# Swapping side chains on a minibinder for ribosomal protein bS6

The target is small ribosomal subunit protein bS6.

Target sequence: MATTKYEVTYIIKPDIDEDNKKALVENYDKVIADNGGTMVESKDWGKRRFAYEIDKYREGTYHIMTFTADNADAVNEFSRLSKIDNAILRSMTVKLDK

Starting minibinder: PEISEAEFKYIVETMSDEEMKEKLRGVVREYIKMGKFKEAIIEIMRFVNVLGPEDEDLKEMAVEVRRSQ

Computed backbone of the complex, before any changes:
């Protein structure tokens, strides 16, 4: 059984209110858990200004999820959902060596 | 060693994808030497917006940062 550690970094639009941001983060944490992931860490790195505009925004909130999984189901579902979520500006997923 | 807003704009407007990545690798490695791992990831994420989230070299740099941490 091969367990892989993944890290997902994503950027949330700055104009989301705190309650909706909390719900958004909780939803993606649940997406990982529901799709075979075991969350190691889910943390807010805070709102940061971009050096270059992203979709007309000059800042966004960075969030980092680290989790383990036996397959790519959680990563694939996160990727699918985040690409159609207009509150997510950008994301990057990496597969870490355990 | 942070890339200023002006320098980033210049890089994006004038460099090829491979030139951008070589510049970024240098910056990332300097941040790793300094123990500034968050800063390294933030720099990489700036280039995700230009090069795309599936770029294997950007992903490789992010893995290198985590291995160093």
């Amino acid at each position: 059984m091969a367990t892989t550690k993944y890290e997902v970094t994503y950027i949330i639009k700055p104009d989301i209110d705190e309650d909706n941001k909390k719900a958004l983060v909780e939803n993606y944490d649940k997406v990982i858990a529901d799709n075979g992931g075991t969350m190691v860490e889910s943390k807010d790195w805070g709102k940061r200004r971009f050096a270059y505009e992203i979709d007309k925004y000059r800042e966004g909130t960075y969030h980092i999820m680290t989790f383990t999984a036996d397959n790519a189901d959680a990563v694939n579902e996160f990727s699918r959902l985040s690409k159609i979520d207009n509150a997510i500006l950008r994301s990057m997923t990496v597969k870490l060596d355990k | 060693p942070e890339i200023s807003e002006a320098e980033f704009k210049y890089i994006v407007e004038t460099m090829s994808d491979e030139e951008m990545k070589e510049k970024l690798r240098g910056v990332v490695r300097e941040y790793i030497k300094m123990g500034k791992f968050k800063e390294a990831i933030i720099e990489i994420m700036r280039f995700v917006n230009v090069l795309g989230p599936e770029d294997e070299d950007l992903k490789e740099m992010a893995v290198e940062v985590r291995r160093s941490q």

All structures and binding changes here come from computer predictions of the interface, and none is measured.

## Helix 1 and the loop after helix 3

Step 1 makes the swap K9F in the binder's helix 1, and the result is predicted to bind worse than the starting design. Lys9 lies against the target's Tyr52. A phenylalanine might seem a natural partner for that ring, but with Phe9 the binder can no longer be placed confidently, so no new contacts are available to explain the loss. The starting design remains the incumbent, the best so far.

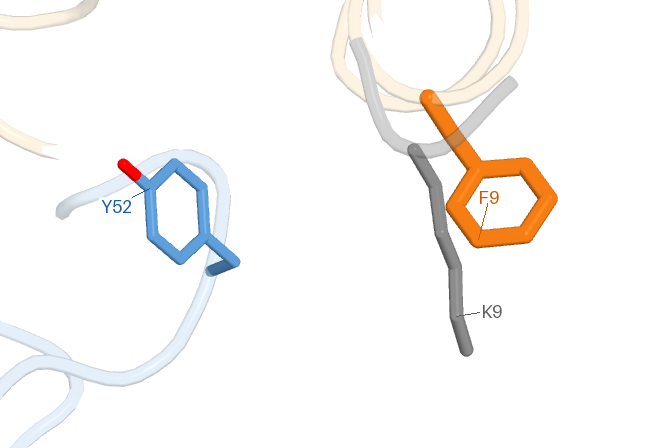
K9F beside the target's Tyr52, with the old side chain in gray, the new one in orange and target residues in blue. Only one of the repeated predictions is pictured each time, with dashes for its possible hydrogen bonds; a bond that most other predictions lack is treated as absent in the text.

Step 2, P53E, scores above the incumbent and replaces it. In the binder's loop after helix 3, Pro53 only grazes the target's Ser91 and Met92. Glu53 packs against the target's Arg90 and Ser91 and hydrogen-bonds to the Ser91 backbone, a polar contact that a proline side chain cannot offer and a likely source of the gain. Elsewhere, binder Glu5 gains a salt bridge to target Arg49, and binder Lys59 reaches target Met92.

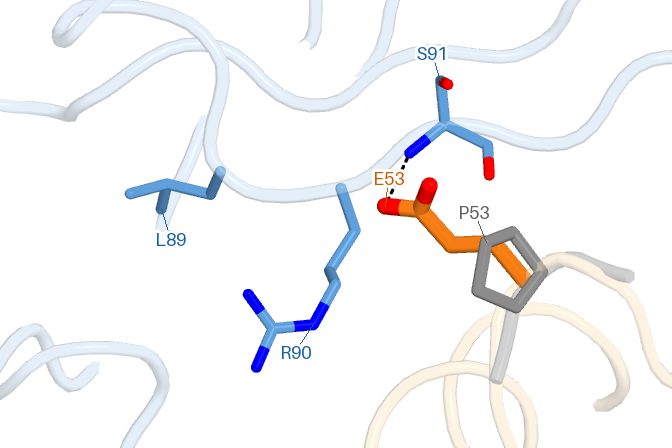
P53E near the target's Leu89, Arg90 and Ser91.

## Along the binder's helices

Step 3 combines K38Y and I42Q in helix 3, and predicted affinity is lower. Lys38 rests on the target's Trp45, close to the like charge of Arg48. Tyr38 removes that charge and packs on both. However, Ile42 also packs on those target residues, whereas the polar Gln42 makes only glancing contacts.

The binder shifts, bringing its Arg46 onto target Tyr52 but costing Glu5 its salt bridge and Phe8 its contacts with target Ala51 and Tyr52. Either swap could be responsible, and both are dropped.

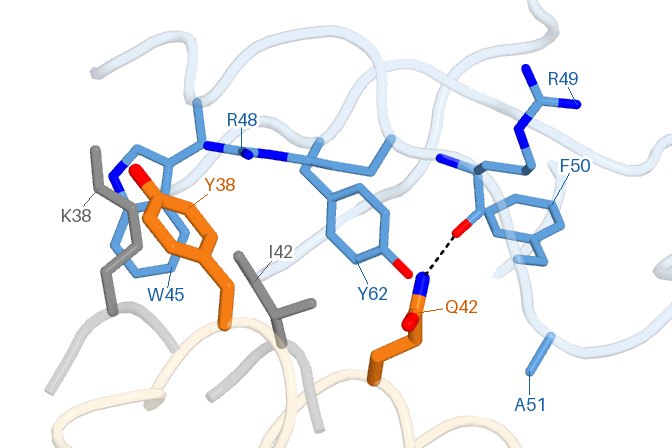
K38Y and I42Q near the target's Trp45, Arg48 and Tyr62.

In step 4, K59A is inferior by the score. Lys59, in helix 4, lies across the target's Met92 and Val94, while Ala59 just brushes Val94. Lysine's long hydrocarbon stem can serve as a packing surface, and alanine is probably too short to replace it.

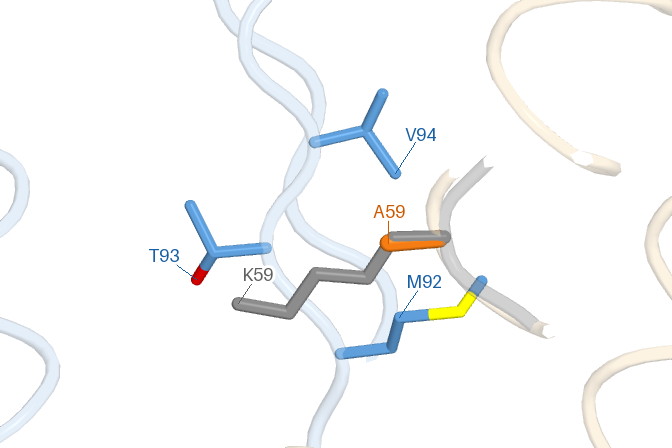
K59A beside the target's Met92, Thr93 and Val94.

Step 5 tries K59Q, which is also expected to be a weaker binder than the incumbent. Gln59 has only a faint contact with the target's Thr93, although binder Ala62 now packs on target Met92. Both replacements give up lysine's packing, which suggests that this spot favors a long, flexible side chain with a nonpolar stem. Lys59 stays.

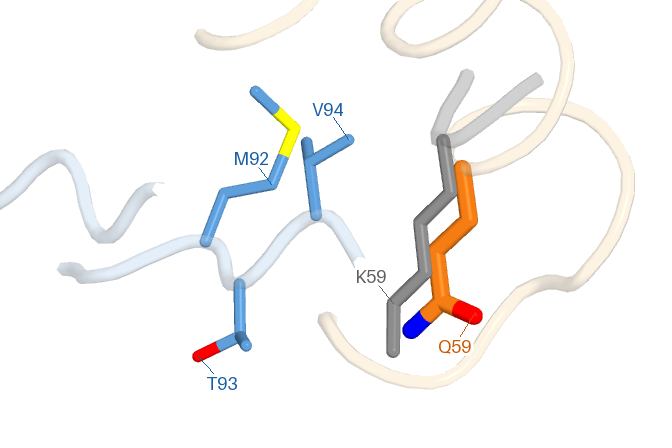
K59Q beside the target's Met92, Thr93 and Val94.

With A6E in step 6, predicted affinity is about unchanged. Neither alanine nor glutamate at this helix 1 position keeps steady contact with the target, so the added charge has no evident partner. The incumbent is kept.

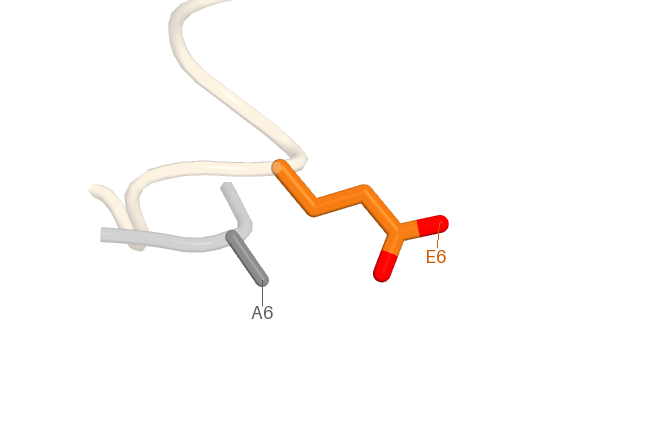
A6E, with no target residue close enough to be drawn.

Step 7 pairs K38S with E53L and scores far below the incumbent. The swaps remove the lysine that rests on target Trp45 and the glutamate that hydrogen-bonds to the backbone of target Ser91. The model finds no dependable arrangement for the complex, and this step alone cannot divide the blame.

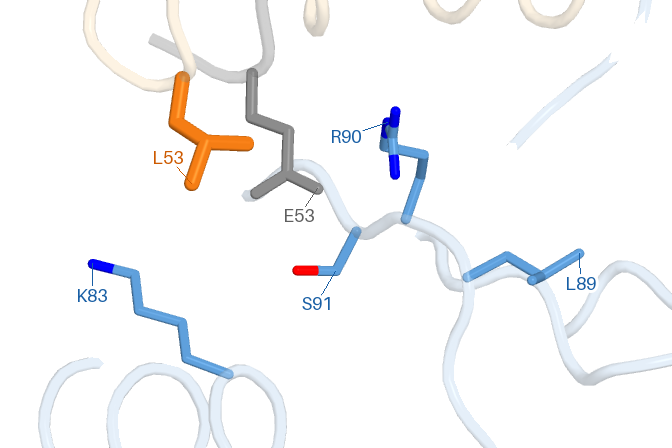
E53L near the target's Lys83, Arg90 and Ser91.

M45Q, in step 8, is predicted to bind far worse. Met45 projects from helix 3 into a patch formed by the target's Thr9, Ile11, Tyr62, Ser91 and Met92, all on strands. Glutamine is similar in size but ends in a polar amide, and with it the binder's placement becomes uncertain. Burying that amide on a largely nonpolar surface is probably costly, which points to Met45 as an anchor.

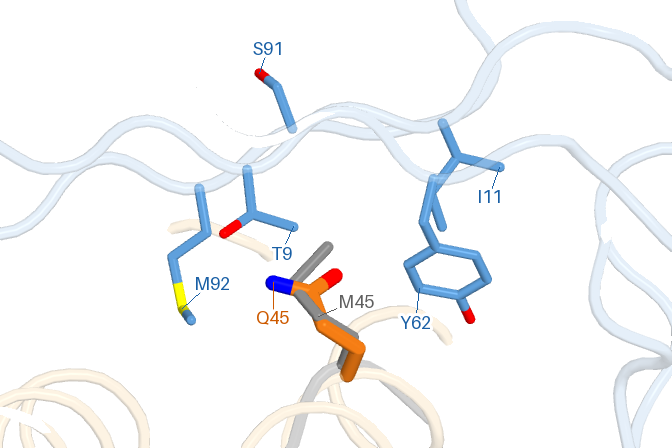
M45Q among the target's Thr9, Ile11, Tyr62, Ser91 and Met92.

## Around the target's Ala51 and Arg90

Step 9 brings R46N and N49T into helix 3. The pair is superior by the score and becomes the incumbent. Arg46 scarcely meets the target's Ala51, and Asn46 likewise only skims Phe50, Ala51 and Tyr62. At binder position 49, packing moves from target Ile54 with asparagine to target Arg90 with threonine.

Binder Glu5 switches its salt bridge from target Arg49 to Arg58, and binder Val12 loses contact with target Tyr52. Removing a positive charge near an arginine-rich surface may help, but the contacts offer no clear explanation, and neither swap can be credited alone.

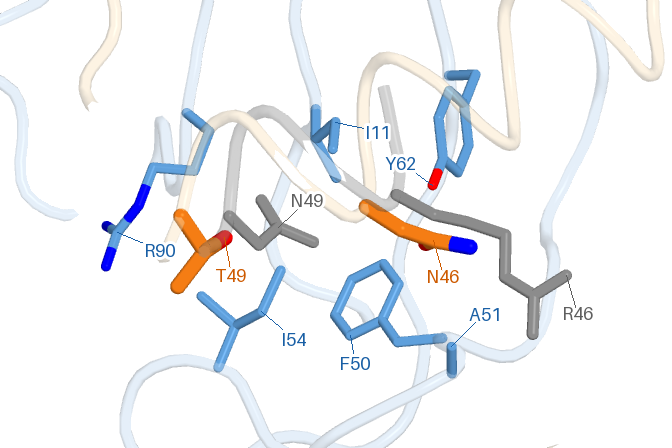
R46N and N49T near the target's Phe50, Ala51, Ile54 and Arg90.

Step 10 tests E53M, and predicted affinity falls. Met53 packs on the target's Arg90 and Ser91, but the hydrogen bond from Glu53 to the Ser91 backbone is gone. Packing alone seems a poor substitute for that bond, so the glutamate is retained.

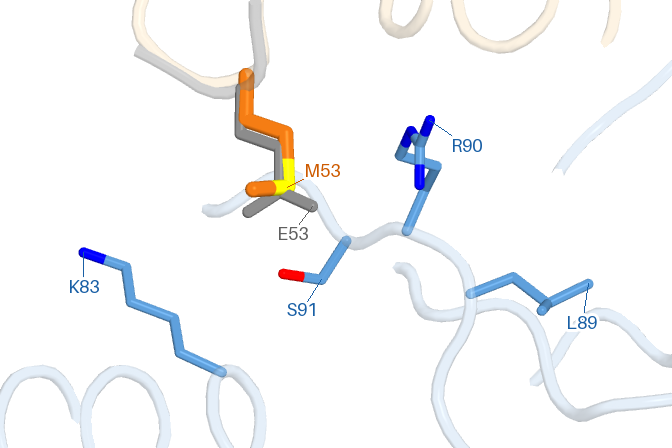
E53M near the target's Lys83, Arg90 and Ser91.

In step 11, E5W and N46W together are expected to make a far weaker binder. Trp5 packs on the target's Ala51 and Tyr52, Trp46 also meets Ala51, and binder Val63 gains contact with target Val94. The price is the salt bridge from Glu5 to target Arg58. That loss, or crowding by two bulky rings along one target loop, may outweigh the added packing.

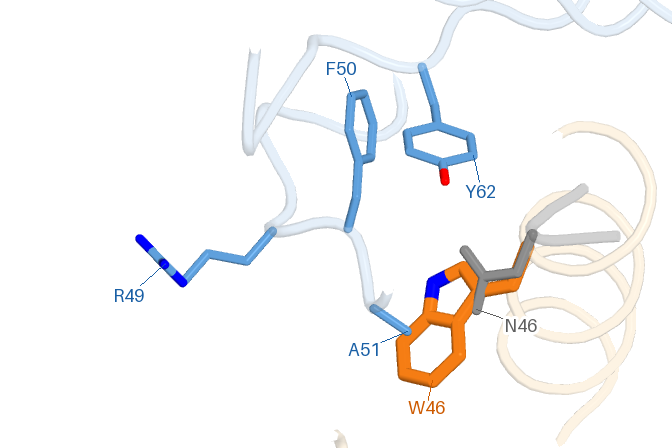
N46W near the target's Arg49, Phe50, Ala51 and Tyr62.

Step 12, F8M in helix 1, is predicted to bind better and is carried forward. Met8 packs on the target's Ala51 and Tyr52 just as Phe8 does, so the visible changes lie elsewhere. Binder Glu5 recovers its salt bridge to target Arg49, Val12 returns to target Tyr52, and Asn46 hydrogen-bonds to the backbone of target Ala51. Binder Arg66 loses contact with target Trp45. A flexible, nonpolar methionine may let its neighbors settle against the target loop more easily than a rigid ring does.

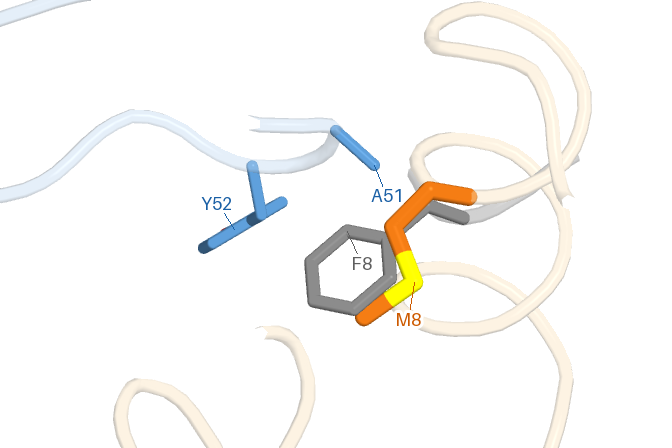
F8M against the target's Ala51 and Tyr52.

Step 13 introduces N46P, which scores below the new incumbent. Asn46 packs on the target's Ala51 and bonds to its backbone, whereas Pro46 sits only loosely by Ala51, Tyr52 and Tyr62. Proline cannot donate a hydrogen bond and tends to distort helices, and either property could contribute.

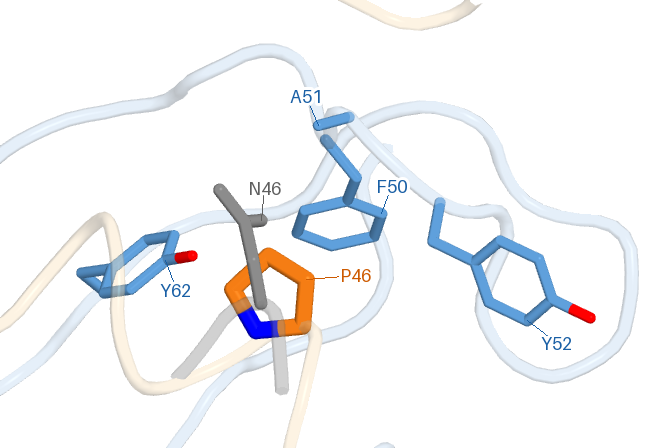
N46P near the target's Phe50, Ala51, Tyr52 and Tyr62.

## The target's strands and the Tyr52 loop

Step 14 makes E53L on its own, and predicted affinity is far lower. Glu53's packing on target Arg90 and Ser91 disappears along with its hydrogen bond, and Leu53 finds no lasting contact. Binder Thr49 picks up Arg90, evidently without making up the difference. Leucine could therefore account for the drop in step 7, though K38S remains untested alone. Proline, methionine and leucine all lack the bond to Ser91, and each fares worse than glutamate.

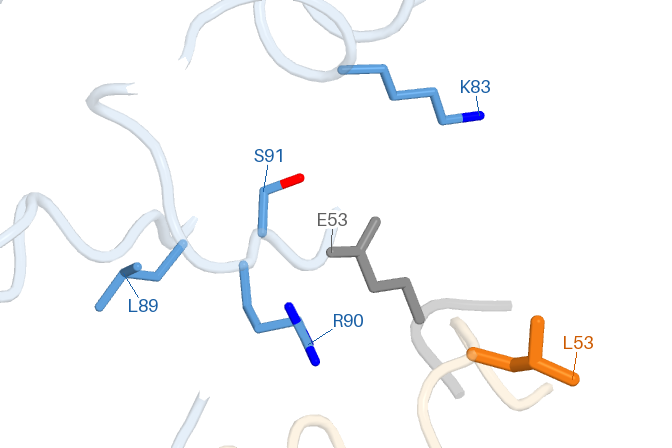
E53L near the target's Lys83, Leu89, Arg90 and Ser91.

I41A, the swap in step 15, is inferior by the score. Ala41 in helix 3 still touches the target's Trp45, as Ile41 does. Further along the helix, however, Ile44 loses target Met92 and Met45 loses target Ser91. The bulk of isoleucine may help seat the whole helix on the target's strands.

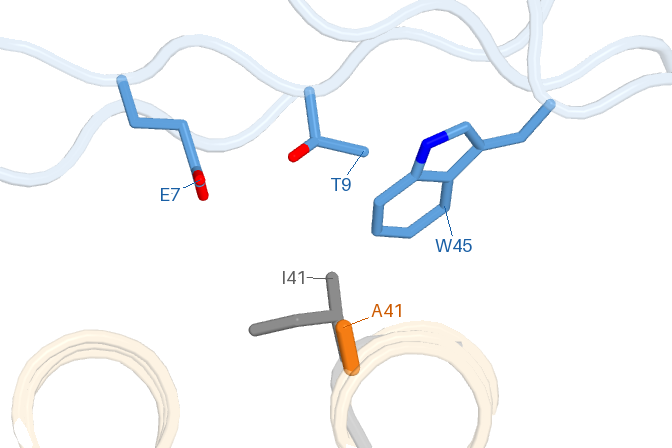
I41A near the target's Glu7, Thr9 and Trp45.

Step 16 tries M8H, and the design is predicted to bind far worse. His8 keeps methionine's contacts with target Ala51 and Tyr52, but binder Val12 comes away from Tyr52, and Asn46 loses both its packing and its hydrogen bond at Ala51. Binder Thr49 gains packing and a hydrogen bond at target Arg90. Histidine is rigid like phenylalanine and also polar, which fits the idea that this position favors a pliable, nonpolar side chain.

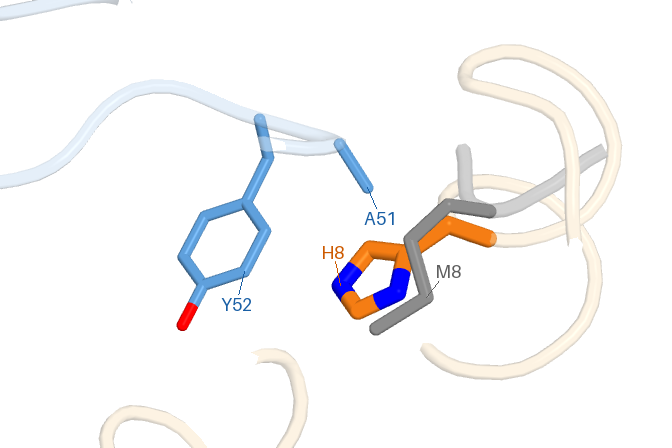
M8H against the target's Ala51 and Tyr52.

Step 17 joins E5Y with N46I and scores below the incumbent. Tyr5 packs on the target's Tyr52 and Arg58 but gives up glutamate's salt bridges to Arg49 and Arg58. Ile46 packs on target Phe50 instead of bonding to the Ala51 backbone, and binder Met45 gains contact with target Arg90. As in step 11, trading polar interactions for packing appears unfavorable, though the two swaps cannot be separated.

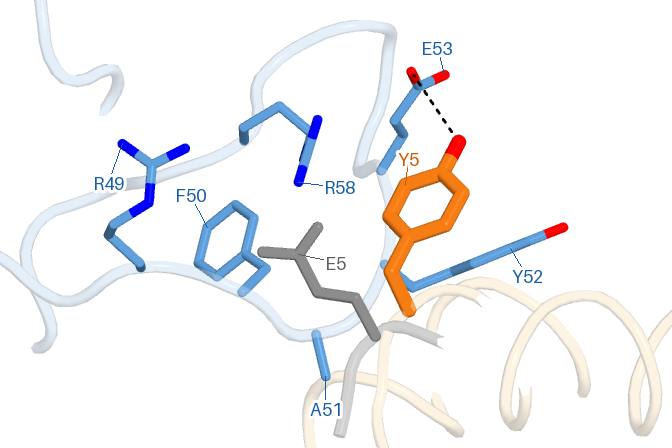
E5Y near the target's Arg49, Tyr52 and Arg58.

Step 18 combines K38E and N46Q, and it scores about level with the incumbent, which stays. Glu38 removes the like charge near target Arg48, keeps the packing on Trp45 and adds a hydrogen bond to it. Gln46 preserves the bond to the backbone of target Ala51 but loses asparagine's packing there. Both swaps may be neutral, or their effects may cancel.

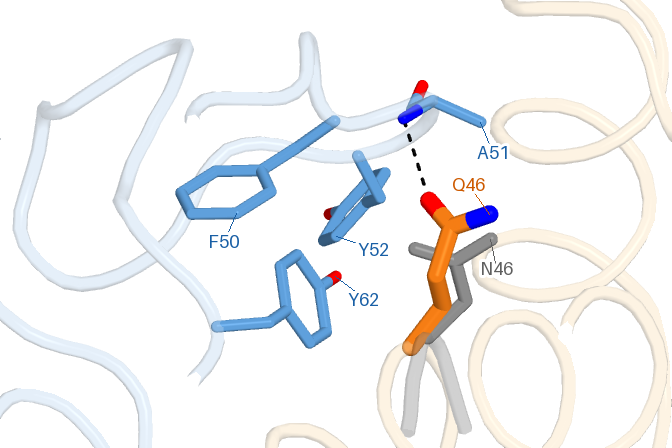
N46Q near the target's Phe50, Ala51, Tyr52 and Tyr62.

## The whole interface

The best design overall comes from step 12 and carries F8M, R46N, N49T and P53E. It is predicted to bind far better than the starting design, with a confidently modelled interface.

Final minibinder: PEISEAEMKYIVETMSDEEMKEKLRGVVREYIKMGKFKEAIIEIMNFVTVLGEEDEDLKEMAVEVRRSQ

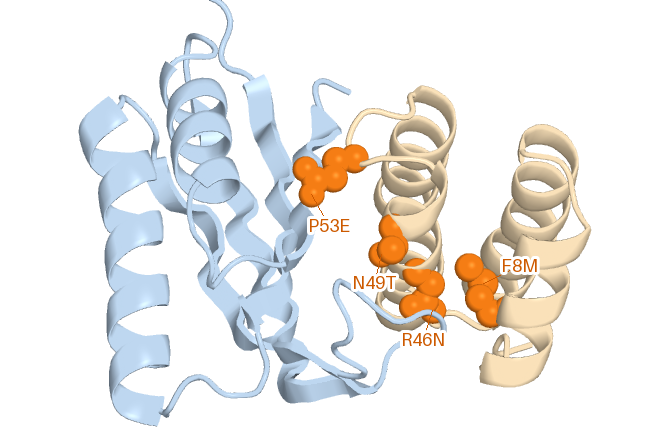
The final complex, with the target in pale blue, the binder in pale orange and side chains that differ from the start as orange spheres.

On the target's strands, the predictions favor nonpolar packing: binder Met45 in the patch around Ile11, Tyr62 and Met92, a bulky Ile41 on Trp45, and the long stem of Lys59 across Met92 and Val94. At the target's Ala51 and Tyr52, they favor a flexible, nonpolar residue at binder position 8, with Lys9 left in place.

Around that packing, they favor polar partners, most clearly binder Glu53 bonded to the backbone of target Ser91. With less direct evidence, they support an amide at binder position 46 for the target's Ala51 backbone, and binder Glu5 for the target's Arg49 and Arg58. Binder Thr49 is supported only as part of a pair.

The predictions argue against polar replacements for binder Met8 and Met45, shorter side chains at 41 and 59, proline at 46, and nonpolar residues at 53. Bulky aromatic swaps bring no predicted gain in the designs tried, even where they add packing.